The target is adenosylmethionine-8-amino-7-oxononanoate aminotransferase from Planctomycetota, possibly just one domain of it.

Target sequence: MAAKITGSVVDISPSGDLITDLTAERLVGIGHSEETKIVVDDEFETFGIYGPEHQQPEMTLIAILEDGQPLRLHLVSDSASMMLGVKKGAPVQVH

Starting nanobody, numbered sequentially: EVQLQASGGGLVQPGGSLRLSCAASGIIFSIFWMSWYRQAPGKQREVVATINTGGRPNYQDSVEGRFTISRDMAKNTVYLQMNSLKPEDTAVYFCNAHNPDNPELNYWGQGTQVTVSS

All structures and binding outcomes here are computer predictions, not laboratory measurements.

## P100F in CDR3

How is binding affected by P100F? Positively, according to the prediction. The starting nanobody has no reliable placement on the target, whereas the variant rests F100 against the target's L75, M83 and L84. A large nonpolar ring plausibly anchors the loop on these greasy side chains better than proline can. This variant becomes the incumbent, the best design so far.

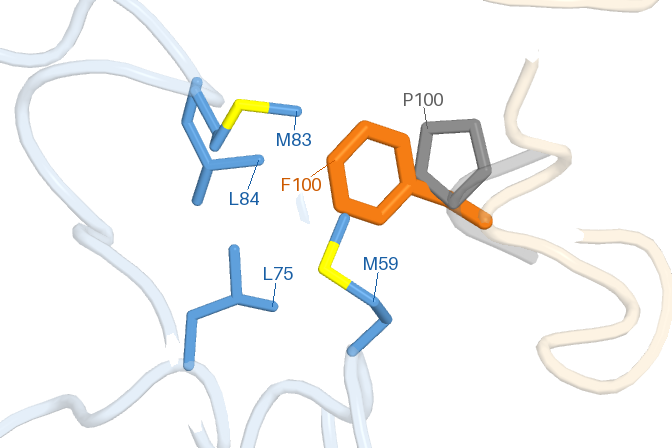
P100F with the two designs overlaid, the old side chain in gray, the new in orange, and target residues M59, L75, M83 and L84 in blue. Throughout, dashed lines are the polar contacts of just the one model drawn; the text follows the consensus of the predictions, so the two can differ.

## H98F in CDR3

Before H98F goes on the order sheet, does it hurt binding? No, it is predicted to be essentially neutral. Histidine and phenylalanine both lie against the target's M59, so a more hydrophobic ring alone seems to add little. The incumbent keeps H98.

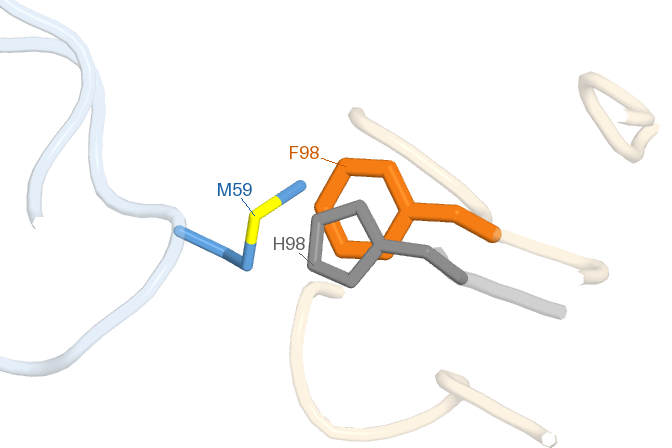
H98F beside target M59.

## W33V and S35Q in CDR1

How would you describe the impact of W33V with S35Q? Negative, most likely. The incumbent's W33 covers target F44, M83 and L84, while its S35 only grazes M83. The variant cannot be placed with confidence. Valine may be too small to replace the indole, or glutamine too bulky for serine's space, but their effects cannot be separated. Neither is kept.

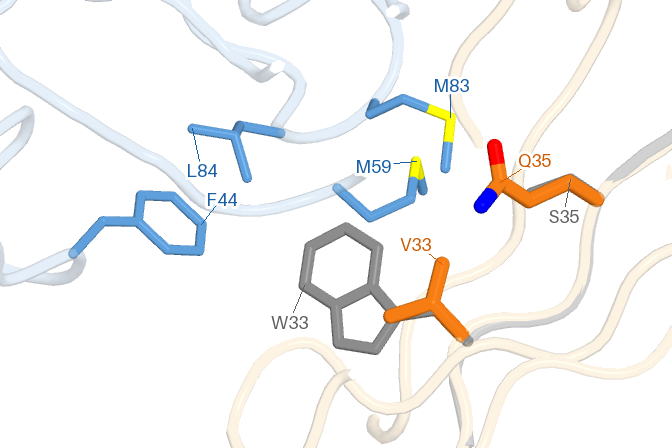
W33V and S35Q overlaid on the incumbent's pose, with target F44, M59, M83 and L84.

## N58W in CDR2

Is the N58W variant a stronger binder than the incumbent? No, it is predicted to be weaker. The binder's N58 hydrogen-bonds to the backbone of M82, in a short target helix. With tryptophan, the model finds no dependable pose. A small polar side chain probably suits this spot better, and N58 stays.

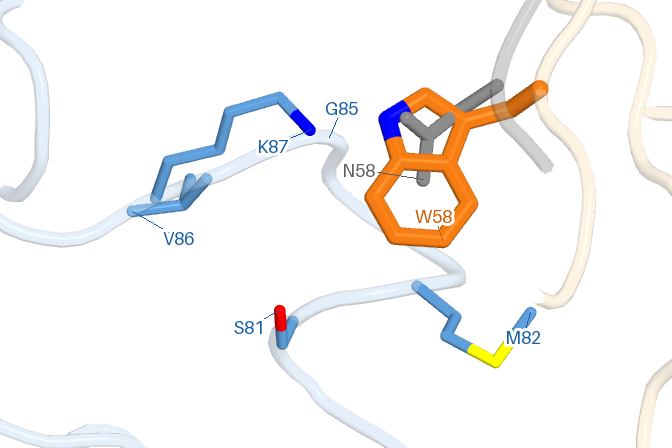
N58W near target S81, M82, G85 and K87.

## N106Y in CDR3

What does N106Y do to binding? Very little, in the model. N106 only brushes the target's E58 and M59. Tyrosine settles against M59, and the binder's framework Y37 gains contact with target M83. The extra packing brings no evident benefit, so the incumbent is unchanged.

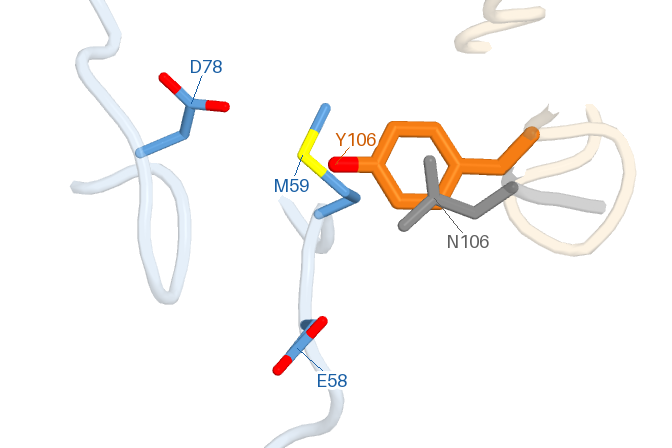
N106Y with target E58, M59 and D78.

## H98Y in CDR3

Would ordering H98Y cost us any binding? No, it is predicted to help greatly. Histidine simply leans on target M59. Tyrosine keeps that contact, reaches M83 and hydrogen-bonds to the M59 backbone. Since phenylalanine made no real difference here, the hydroxyl is the likely cause, fixing the ring in place between two methionines.

The rest of the loop adjusts: P103 gains contact with target T60, while F100 leaves L84 and now lies against F44 and L61. The new incumbent carries P100F and H98Y.

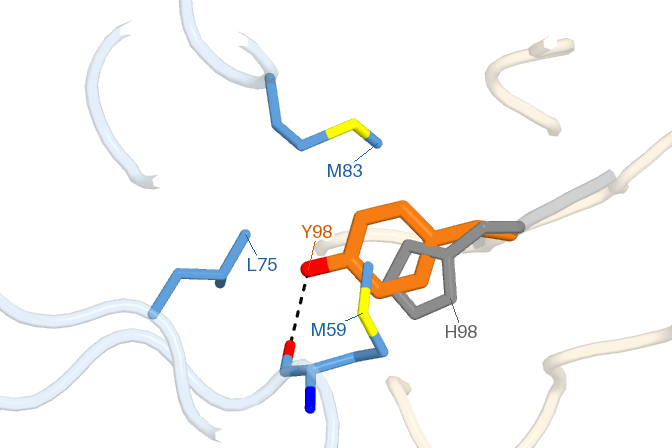
H98Y among target M59, L75 and M83.

## Y98Q and F100H in CDR3

What is the likely impact of Y98Q with F100H? Strongly negative. Y98 supplies a backbone hydrogen bond and packing against target M59 and M83, and F100 covers F44 and L61. With both replaced, no trustworthy pose emerges. More polar side chains presumably match this oily surface poorly, though each mutation's share is unknown. Both are discarded.

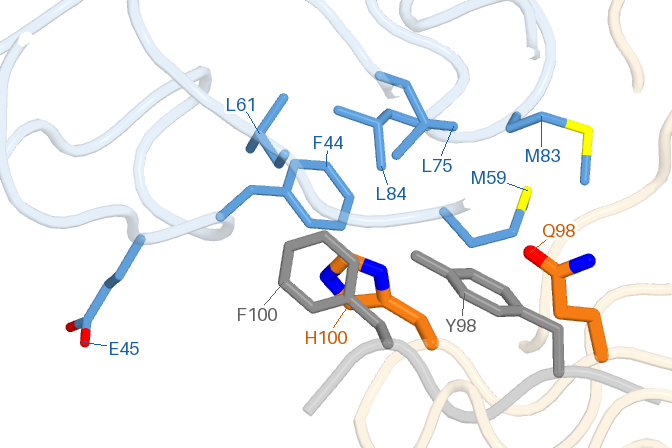
Y98Q and F100H with target F44, M59, L61, M83 and L84.

## F100L in CDR3

Does the F100L variant bind more strongly than the incumbent? No, it is predicted to be far weaker. Leucine still touches target F44 but trades L61 for L84, and the binder's Y98 loses contact with M83. Being hydrophobic is apparently not enough: the reach and flat face of phenylalanine may be needed to seat the loop. F100 stays.

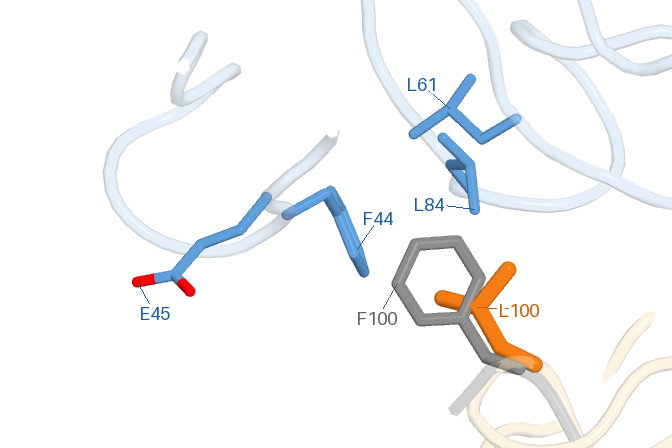
F100L with target F44, L61 and L84.

## N106R in CDR3

How does binding respond to N106R? Very badly, the model suggests. Where asparagine hardly meets the target, arginine packs against M59 and forms a salt bridge with D78. The binder's T50 and N58 also gain backbone hydrogen bonds, to target M82 and S81 respectively.

However, binder R56 loses its salt bridge with E43, Y98 loses M83, and P103 loses T60. Tyrosine was tolerated here earlier, so bulk alone is an unlikely explanation. The new charge pair may pull the binder away from better contacts. N106 is retained.

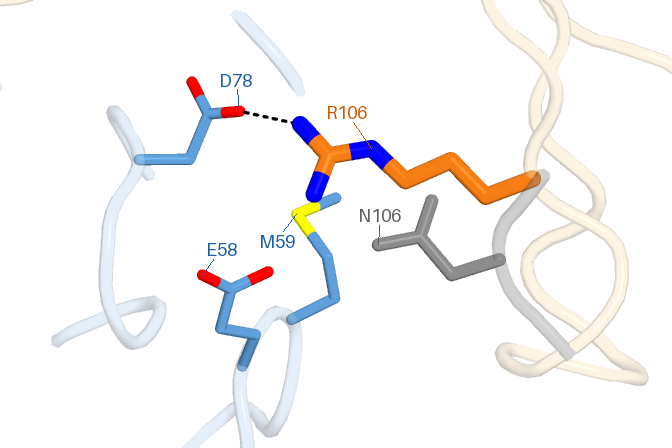
N106R with target E58, M59 and D78.

## F32Y in CDR1 and Y98L in CDR3

Before we order F32Y with Y98L, does the pair harm binding? Yes, predicted binding suffers badly. Neither ring at binder position 32 touches the target consistently. Leucine at 98 keeps the packing on target M59 but gives up the hydrogen bond and M83. Meanwhile P103 loses T60, and F100 returns to L84. The contacts point toward Y98L, although F32Y is not tested alone. The incumbent stands.

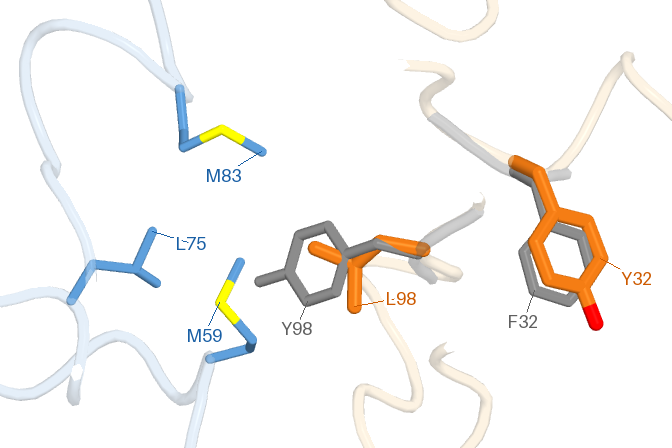
F32Y and Y98L, with target M59, L75 and M83.

## N58W in CDR2, with Y98 present

How would you rate the impact of N58W on the present incumbent? Very negative, most likely. Asparagine hydrogen-bonds to the target's M82 backbone and touches G85. Tryptophan spreads over M82, L84 and G85 without that bond, while binder T50 loses M83 and F100 picks up L84. Both tests of this mutation suggest that bulk cannot replace the small polar contact. N58 remains.

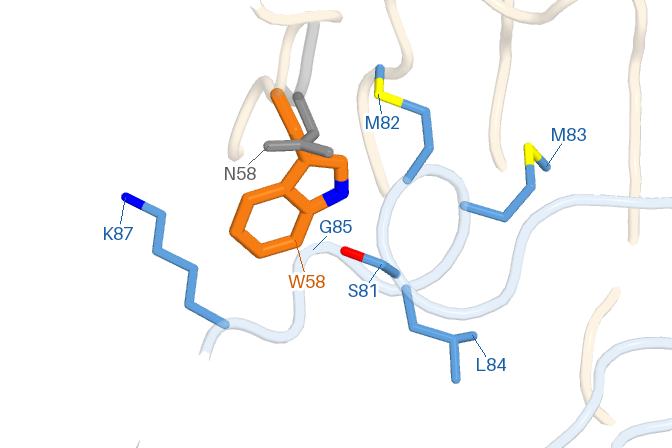
N58W along target S81, M82, M83, L84 and G85.

## P103G in CDR3

Is the P103G variant stronger than the incumbent? No, much weaker by prediction. Proline sits on target M59 and T60, whereas glycine makes no lasting contact. The R56 salt bridge to target E43 and the Y98 contact with M83 disappear too, and F100 again touches L84. Proline probably provides both a packing surface and a stiff loop, and it is kept.

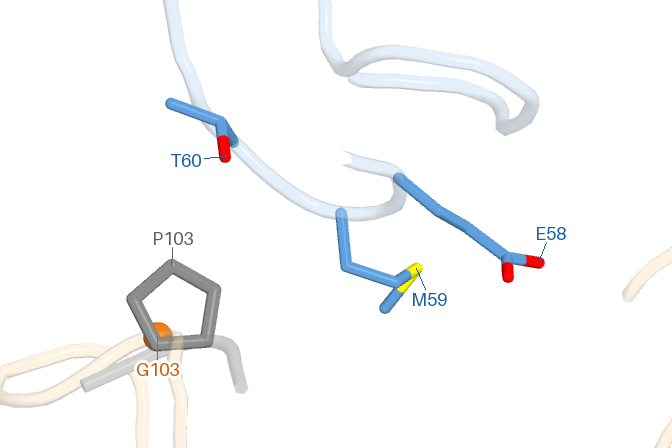
P103G beside target E58, M59 and T60.

## I28D in CDR1 and T53S in CDR2

How is binding affected by I28D with T53S? Positively, in the model. Neither position touches the target steadily, before or after, so the contacts do not explain the gain. Nor can it be credited to one mutation. Both join the incumbent.

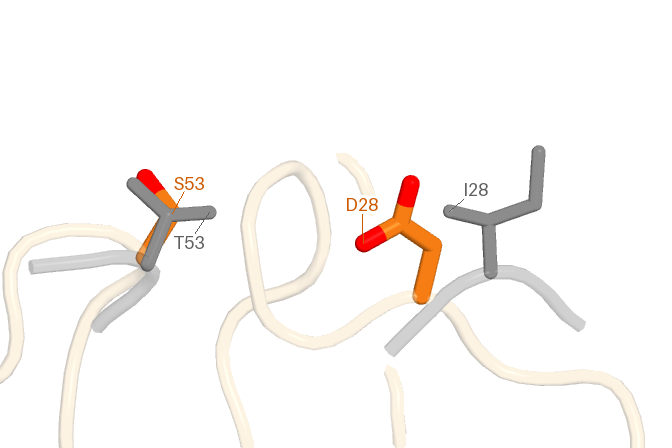
I28D and T53S, with no target residue close enough to be drawn.

## F32Y in CDR1 and Y98F in CDR3

If F32Y with Y98F goes on the order sheet, does binding suffer? Yes, severely, according to the prediction. Binder position 32 again makes no steady contact. Phenylalanine at 98 still meets target M59 but lacks the hydrogen bond and the M83 contact, and F100 moves back onto L84. A contribution from F32Y cannot be excluded, yet the result agrees with the earlier single mutations in pointing to the Y98 hydroxyl. Neither mutation is adopted.

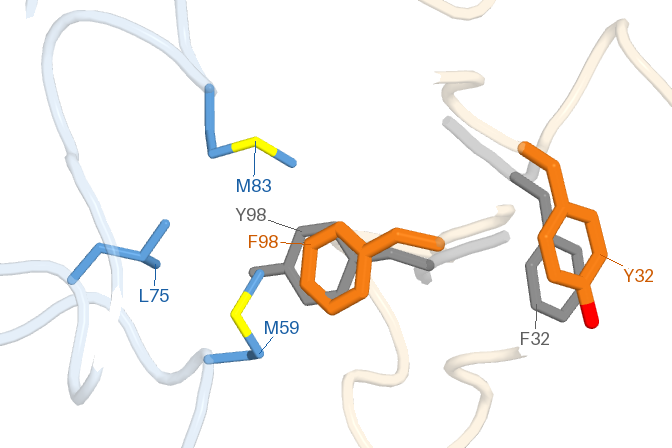
F32Y and Y98F, with target M59, L75 and M83.

## P103N in CDR3

How would you describe the impact of P103N? Strongly negative, most likely. Asparagine keeps proline's contact with target M59 and replaces its packing on T60 with a hydrogen bond. As with glycine, though, the binder's Y98 loses M83. This suggests that proline's hold on the loop's shape is worth more than an added polar bond. P103 stays.

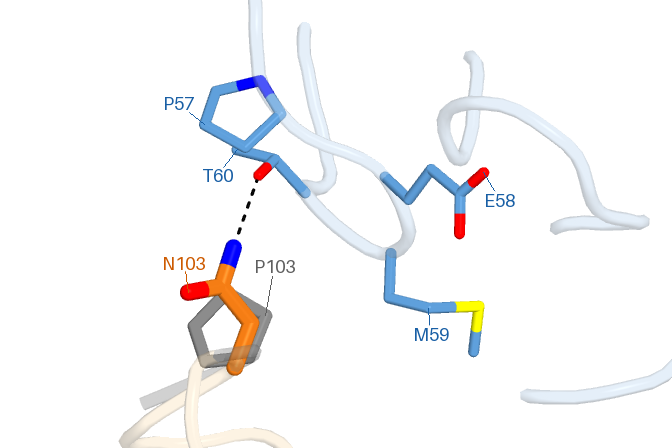
P103N beside target P57, E58, M59 and T60.

## Y59M in CDR2

Does the Y59M variant bind more strongly than the incumbent? No, the two are predicted to be about equivalent. Either side chain at binder position 59 only skims target M82, so there seems little to gain or lose. The incumbent keeps Y59.

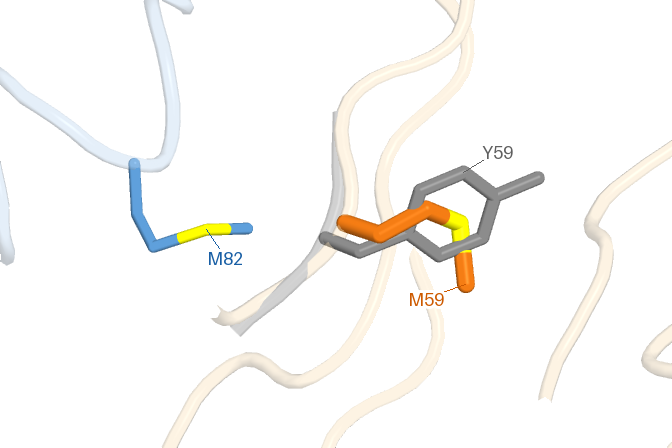
Y59M near target M82.

## What this target wants

The best design overall carries I28D, T53S, H98Y and P100F. It has a confidently modelled interface and is predicted to bind far better than the starting nanobody.

Final sequence: EVQLQASGGGLVQPGGSLRLSCAASGIDFSIFWMSWYRQAPGKQREVVATINSGGRPNYQDSVEGRFTISRDMAKNTVYLQMNSLKPEDTAVYFCNAYNFDNPELNYWGQGTQVTVSS

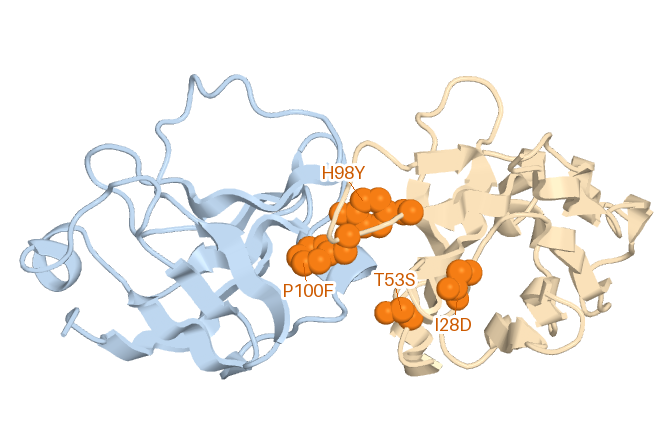
The final complex, with the target in pale blue, the binder in pale orange and the side chains that differ from the start as orange spheres.

The predictions favor aromatic side chains on the target's hydrophobic patch. Binder position 98 wants tyrosine, which packs against M59 and M83 and bonds to the M59 backbone. Position 100 wants phenylalanine, over F44 and L61. W33 covers F44, M83 and L84, though it is never changed alone. Rigid P103 rests on M59 and T60, and V47 and T50 add packing on the target helix around M83.

Polar contacts complete the interface. Position 58 favors a small asparagine bonded to the target's M82 backbone, while R56 pairs with target E43 and Y37 hydrogen-bonds to D78.

The predictions argue against dropping the hydroxyl at binder position 98, shrinking the ring at 100, swapping proline at 103 for glycine or asparagine, and placing tryptophan at 58 or arginine at 106. A new salt bridge or hydrogen bond is a poor trade when it displaces established contacts, especially that of Y98 with target M83.